The target is the pentacotripeptide-repeat region of a PRORP domain-containing protein from Trypanosoma: MHPRASGQGVFPRYGGGWMHQFGHVYALQQELLNPQASNWFRAVELWHTARHEGVALNSAHYTSILRQCVQPKAWEASLRVLRQMQREGIRPDVVGVGCVLATCADADRISEVEEVFDEFSGKMALDSVCYLALIKAKMAGGRWKEAIAVGKRQEADGLHFLLIYVHAPP

The starting design is a 68-residue minibinder: DLIDRAPRLMKKADDEDFERLFKLLIRYLDNMDSDADDDSVVYVDEDGVPITKKELEEQFEEFIEYLE

The predicted pose of the binder on its target:
């Protein structure tokens, strides 16, 4: 039988080929770890491709995807990536959690910021990026007294705000 | 009035300006109803310069006006 025999469908089953599985996998993993430009849409596209093709991703890949998703338009994708990371048994680090929180805060997704913050505050020591995201969400929701309480908690935990620079005289 | 203006500016501020406004807001609120008079030192900046209650309010307002 010819490998190219028409009507048997054998060649359509080879449409992915070794080149797709091997060269593509390497290039995909390389771009996820070392993106040439911050582009959340490209990162999500690569993530979907990796998932569809069964490419194994590790913690560094997922954190890089989440970092590239820090834009308001990417808030839903960022959450989906985080939840898939967890389903694969890959534990998010504080950097990845902070990226999700920042993304959701910038998108005014107040409930989502609060839920993610509360979930991970019991699992790890959250950092200033995480606290800033919660403060921003509280302020966007008009709950500035709650935001003040969060800021005071952040200071009590020894996490620094930016220093207030000295104003020049008017 | 400063309490209303600061949150509005914070909604549009970048992270650095957001944090600066937020820190000033906390310090202002902590000292707004205190027994300290306007000339009492309520804050010492990172350069060690004592800041009075009046000076804190002036710094807060000046930064708000700068951002506006």
């Amino acid at each position: 039988m010819h490998p190219r025999a028409s009507g048997q469908g054998v060649f359509p089953r080879y449409g992915g080929g070794w080149m797709h599985q091997f060269g593509h996998v390497y290039a995909l993993q390389q771009e996820l770890l070392n993106p040439q430009a911050s582009n959340w849409f490209r990162a999500v596209e690569l993530w979907h491709t990796a998932r569809h093709e069964g490419v194994a991703l590790n913690s560094a890949h997922y954190t890089s995807i989440l970092r590239q998703c820090v834009q308001p338009k990417a808030w839903e994708a960022s959450l989906r990536v985080l939840r898939q990371m967890q389903r694969e048994g890959i534990r998010p680090d504080v950097v990845g959690v902070g990226c999700v929180l920042a993304t959701c805060a910038d998108a005014d997704r107040i409930s989502e910021v609060e839920e993610v913050f509360d979930e991970f505050s019991g699992k790890m020591a959250l950092d200033s990026v995480c606290y800033l995201a919660l403060i921003k969400a509280k302020m966007a929701g008009g709950r500035w007294k709650e935001a003040i309480a969060v800021g005071k908690r952040q200071e009590a935990d020894g996490l620094h705000f930016l220093l207030i620079y000295v104003h020049a005289p008017p | 009035d400063l309490i209303d203006r600061a949150p509005r500016l914070m909604k549009k501020a970048d992270d650095e300006d957001f944090e600066r406004l937020f820190k000033l807001l906390i310090r202002y609120l902590d000292n707004m109803d205190s027994d300290a008079d306007d000339d009492s030192v309520v804050y010492v900046d990172e350069d060690g310069v004592p800041i009075t209650k009046k000076e804190l309010e002036e710094q807060f307002e000046e930064f708000i006006e700068y951002l506006e």

The site is a largely hydrophobic helical surface with an adjoining loop. The binder's first helix lies against target Met139 and Trp144. Its second covers target Leu132, Ile135, Ile148 and Phe161, and forms salt bridges to Lys136, Lys152 and Glu155. All structures and binding effects here come from prediction, not laboratory measurement.

The first mutant changes Lys11 to Pro in the binder's first helix, where the lysine only grazes target Met139. In the prediction, this appears to be neutral. Proline grazes the same residue, suggesting that this side chain contributes little, and the starting design remains the current lead.

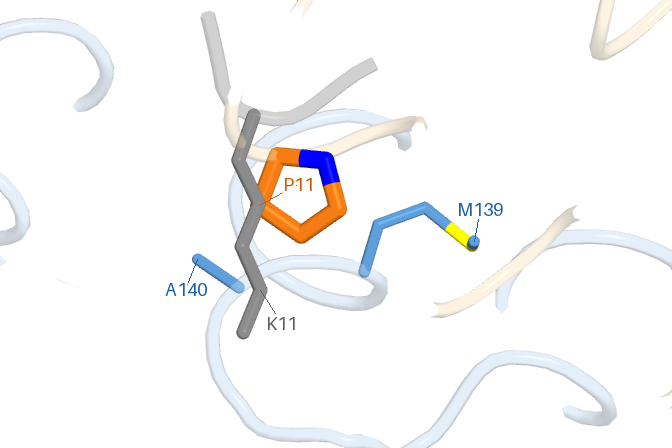
Lys11 to Pro near target Met139 and Ala140, with the old side chain gray, the new one orange and target residues blue. Only one of the repeated predictions is pictured each time, with dashes for its possible hydrogen bonds; the text goes by what most predictions agree on, which may be fewer bonds.

Next come Ile26 to Met and Asn31 to Ala in the second helix, with Ser34 to Asn in the following loop. Only Ile26 has a steady contact, with target Ile148. Predicted affinity improves, and this becomes the current lead. Met26 reaches target Gly151, Lys152 and Phe161 as well as Ile148, while the other two still make no steady contact. The longer, flexible side chain plausibly fills this surface better, though the changes are not tested separately.

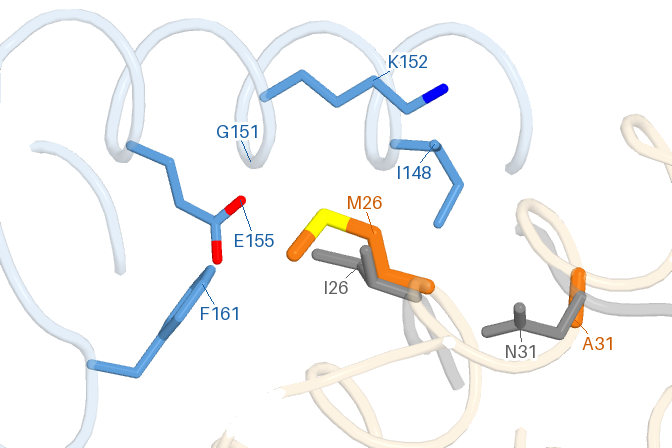
Ile26 to Met and Asn31 to Ala, with target Ile148, Gly151, Lys152, Glu155 and Phe161.

Met26 to Leu alters that packing residue, alongside Arg27 to Gln, where the arginine pairs with target Glu155, and Glu46 to Leu, at a loop position without steady contacts. The modelled interaction is weaker than the current lead's. The binder shifts, Leu26 misses target Ile148 and Phe161, and Gln27 and Leu46 hold nothing. Binder Lys23 takes over Glu155, but Asp30 loses its bridge to target Lys152. Reduced packing and disturbed charge pairing could both contribute.

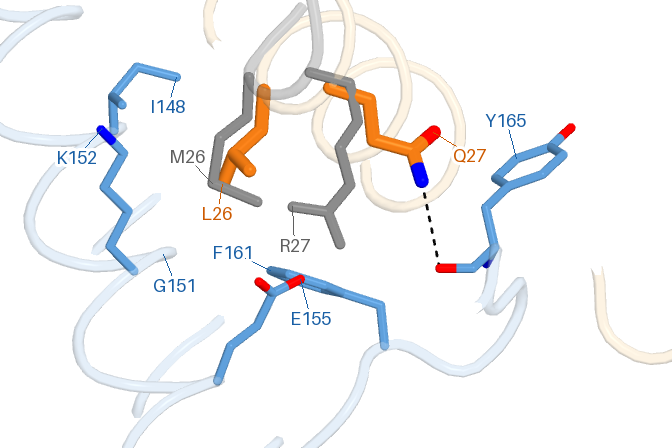
Met26 to Leu and Arg27 to Gln, with target Ile148, Gly151, Lys152, Glu155 and Phe161.

Glu46 to Arg reverses the charge at that unengaged loop position. It leaves predicted binding about as it is. The arginine rests against target Leu163, apparently to little benefit, and is not kept.

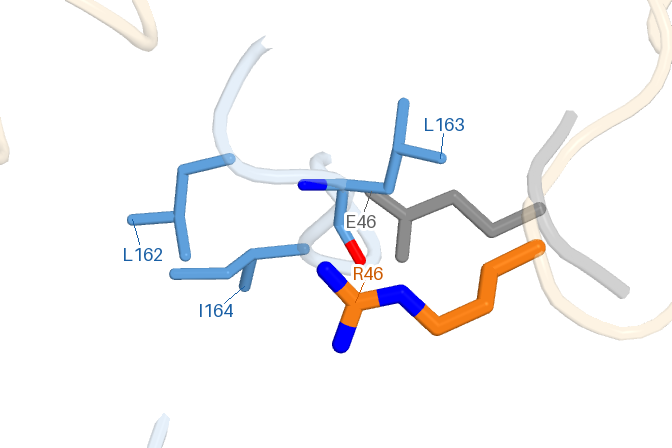
Glu46 to Arg beside target Leu162, Leu163 and Ile164.

Phe18 to Ile replaces a second-helix ring that sits among target Leu132, Ile135, Lys136 and Met139. In the model, this appears to compromise binding severely. The binder can no longer be placed reliably. Isoleucine is also hydrophobic, so the ring's size and flat shape probably matter.

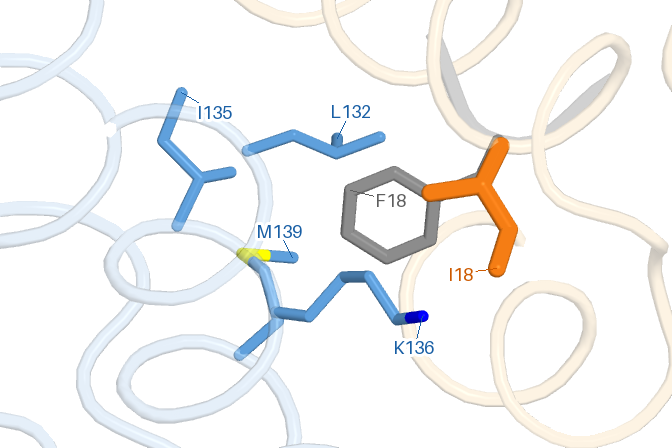
Phe18 to Ile among target Leu132, Ile135, Lys136 and Met139.

Another mutant combines Asp4 to Arg, Phe18 to Glu and Leu29 to Trp. Asp4, in the first helix, brushes target Trp144; Phe18 occupies its four-residue pocket; and Leu29, in the second helix, meets target Ile148. Predicted affinity declines steeply, with no dependable binding position. Burying a carboxylate in place of Phe18 is a likely cost, though the other changes may add to it.

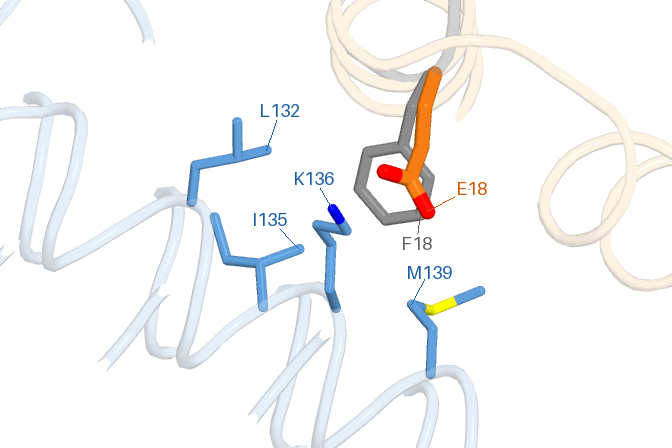
Phe18 to Glu, laid onto the earlier design's pose, with target Leu132, Ile135, Lys136 and Met139.

Met10 to Leu, Lys23 to Thr and Phe63 to Glu make one change in each helix. Met10 touches target Met139, Lys23 touches target Phe161, and Phe63 has no steady partner. The computed interaction is stronger, making this the current lead. Leu10 and Thr23 keep those partners, Glu63 meets target His167, and the binder shifts, with its Leu25 reaching target Ile148. Better overall seating may explain the gain, but no single change can be credited.

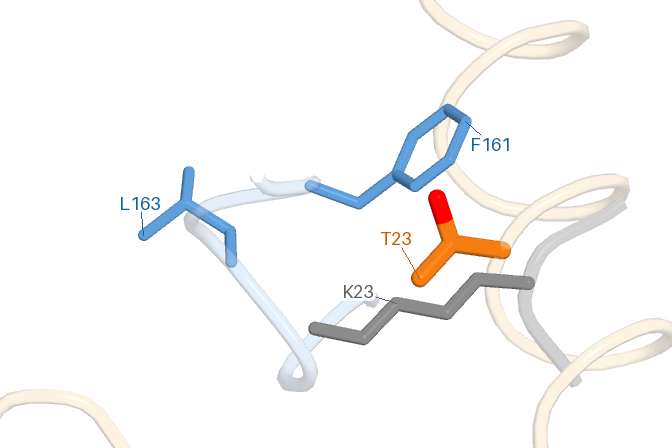
Lys23 to Thr beside target Phe161 and Leu163.

Leu10 to Tyr and Phe18 to Ile, at two positions touching target Met139, come with Tyr66 to Gln, where the third-helix tyrosine lies against target His167. Together they weaken predicted binding. In the shifted complex, Tyr10 and Gln66 have no steady partners, and Ile18 retains only target Lys136. Lost hydrophobic packing probably outweighs a new salt bridge from binder Lys11 to target Asp108.

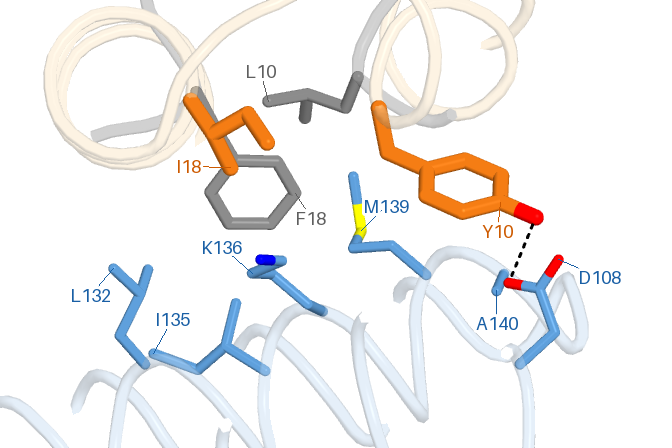
Phe18 to Ile and Leu10 to Tyr, with target Asp108, Leu132, Ile135, Lys136 and Met139.

Phe18 to Tyr adds just a hydroxyl to the ring in that pocket. This appears to damage modelled binding badly. The binder moves, and Tyr18 keeps target Leu132 and Lys136 but loses Ile135 and Met139. The pocket seems unable to accommodate the extra length and polarity.

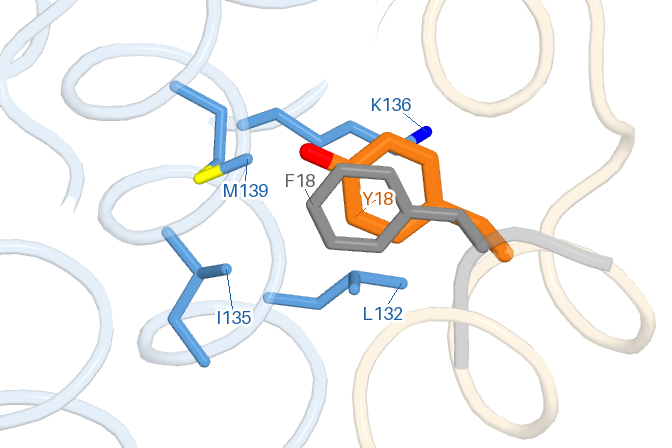
Phe18 to Tyr among target Leu132, Ile135, Lys136 and Met139.

Next are Glu19 to Asp, Met26 to Gln and Glu63 to Gln. Second-helix Glu19 touches target Leu132, Met26 spans target Ile148 to Phe161, and Glu63 meets target His167. Expected affinity falls sharply, and the model finds no convincing placement. Glutamine approaches methionine's length, but its polar amide may suit that hydrophobic patch poorly; the other changes could also be responsible.

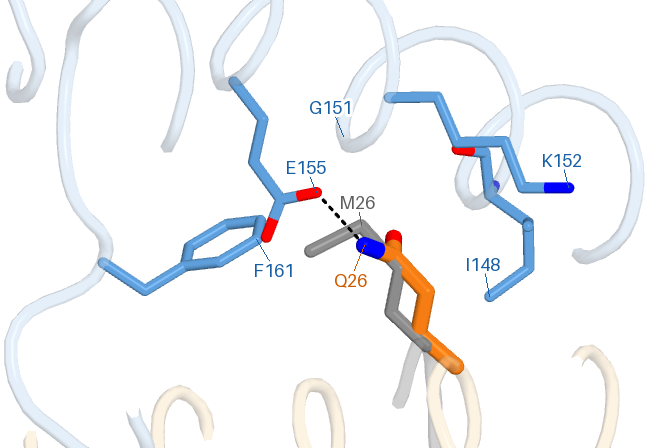
Met26 to Gln, with target Ile148, Gly151, Lys152, Glu155 and Phe161.

Ile3 to Val and Pro7 to Arg alter two first-helix contacts with target Trp144. They come with Phe22 to Leu in the second helix, whose ring touches target Ile135, Ala147, Ile148, Gly151 and Phe161. The predicted interaction is far weaker than the current lead's, and the binder's position becomes uncertain. Shrinking two hydrophobic residues and adding a charge could each disturb the packing.

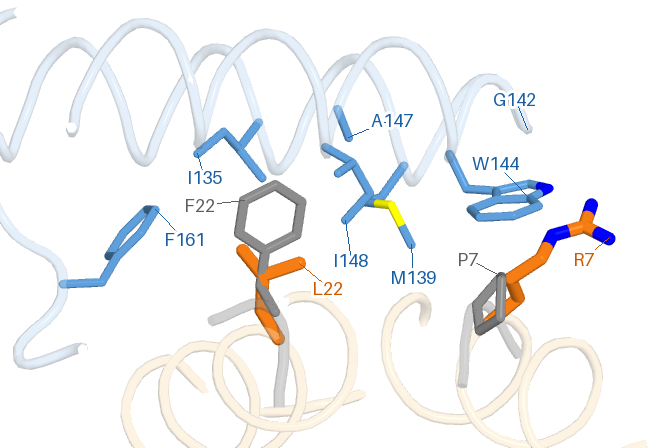
Phe22 to Leu and Pro7 to Arg, with target Ile135, Met139, Trp144, Ala147, Ile148 and Phe161.

Pro7 to Val changes one of those Trp144 contacts by itself. It strengthens predicted binding and gives a new current lead. Val7 touches both target Trp144 and Met139. Its compact hydrophobic side chain probably fits between them, and restoring a backbone NH may steady the helix.

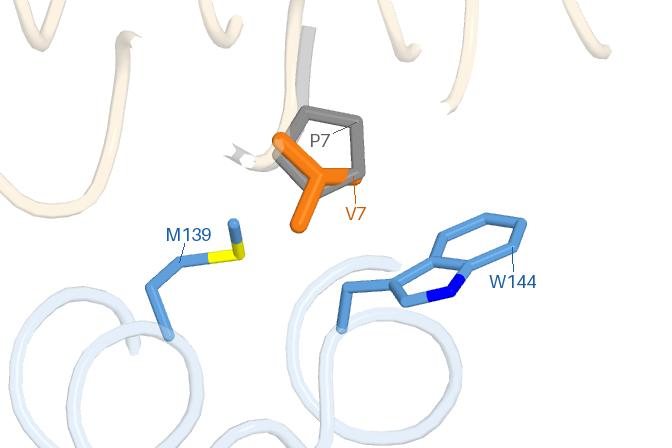
Pro7 to Val beside target Met139 and Trp144.

Leu10 to Ala, at the contact with target Met139, accompanies Leu24 to Thr in the second helix and Asp45 to Asn in the strand. Leu24 and Asp45 only skim target Leu163. The combination appears to impair computed binding. Ala10 still touches Met139, Thr24 has no steady partner, and Asn45 brushes target Tyr165. The binder shifts, and its Val44 loses a backbone hydrogen bond to target Ile164, which may account for part of the loss.

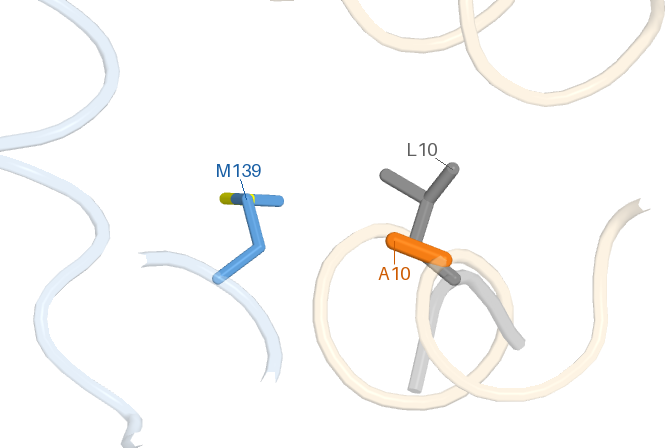
Leu10 to Ala beside target Met139.

Val7 to Arg, Phe18 to Lys and Leu24 to Ser replace the contact with target Met139 and Trp144, the pocket ring, and a light touch on target Leu163. Predicted affinity drops heavily, with no trustworthy arrangement of the complex. Two charges on the hydrophobic face are the likely trouble, with Lys18 possibly also repelled by target Lys136.

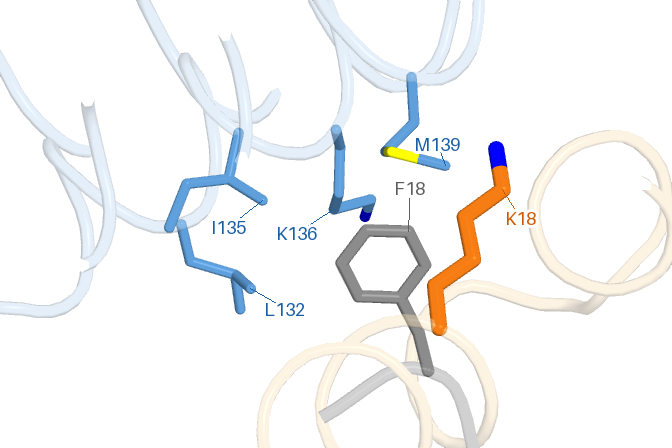
Phe18 to Lys, laid onto the earlier design's pose, with target Leu132, Ile135, Lys136 and Met139.

Lys11 to Phe, Phe18 to Leu and Asp30 to Gln follow. Lys11 grazes target Met139 and Gly142, Phe18 fills its pocket, and second-helix Asp30 pairs with target Lys152. The modelled interaction is much weaker, and no placement is reliable. Leucine may underfill the pocket, and neutral glutamine cannot form the salt bridge, but their effects are not separated.

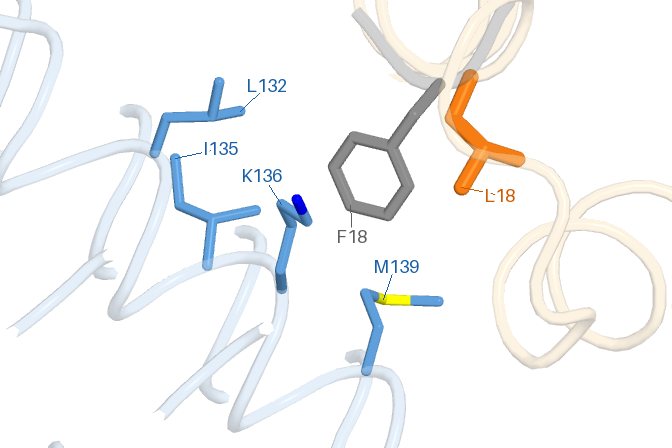
Phe18 to Leu, laid onto the earlier design's pose, with target Leu132, Ile135, Lys136 and Met139.

Phe18 to Lys and Asp30 to Glu, at the same pocket and salt bridge, are joined by Tyr43 to Phe, where the strand tyrosine covers target Leu163, Ile164 and Tyr165. These greatly weaken predicted binding, leaving the binder's position unresolved. Lys18 is the likeliest cause, since the other two changes are conservative, though neither is tested alone.

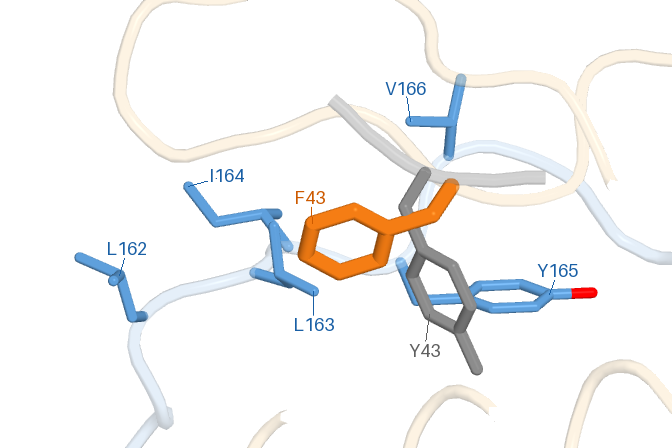
Tyr43 to Phe, laid onto the earlier design's pose, with target Leu162 through Val166.

The best design is the Pro7 to Val mutant, which also carries Leu10, Thr23, Met26, Ala31, Asn34 and Glu63. Its interface is confidently modelled, and it is predicted to bind far better than the start: DLIDRAVRLLKKADDEDFERLFTLLMRYLDAMDNDADDDSVVYVDEDGVPITKKELEEQFEEEIEYLE

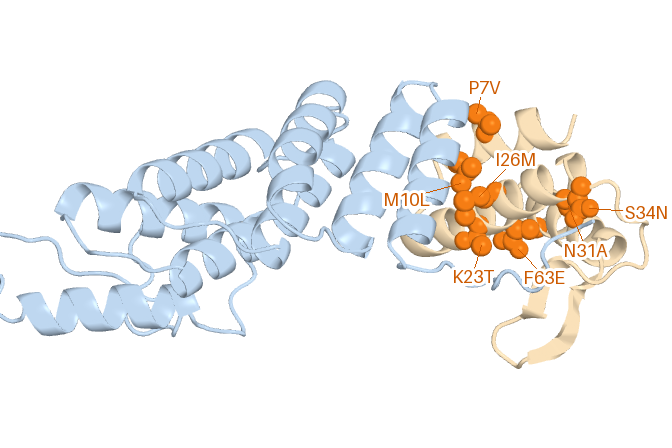
The whole final complex, with the target pale blue, the binder pale orange and side chains that differ from the start as orange spheres.

The predictions favor a continuous hydrophobic face on the binder's first two helices. The clearest preference is Phe18 against target Leu132, Ile135, Lys136 and Met139: even isoleucine or tyrosine alone is very costly. Val7 is preferred to proline beside target Met139 and Trp144, flanked by Ile3 and Leu10. Phe22 and the long, nonpolar Met26 cover target Ile148 and Phe161, though the evidence for both comes from combined changes.

Around this core, the best model pairs binder Asp15, Arg27 and Asp30 with target Lys136, Glu155 and Lys152, respectively. Binder Tyr43 lies along the target loop, and Val44 makes a backbone hydrogen bond to its Ile164. Positions 11 and 46 seem more tolerant. The predictions argue against replacing Phe18 and, less conclusively, against shrinking the core side chains, making them polar or charged, or removing the salt bridges around them.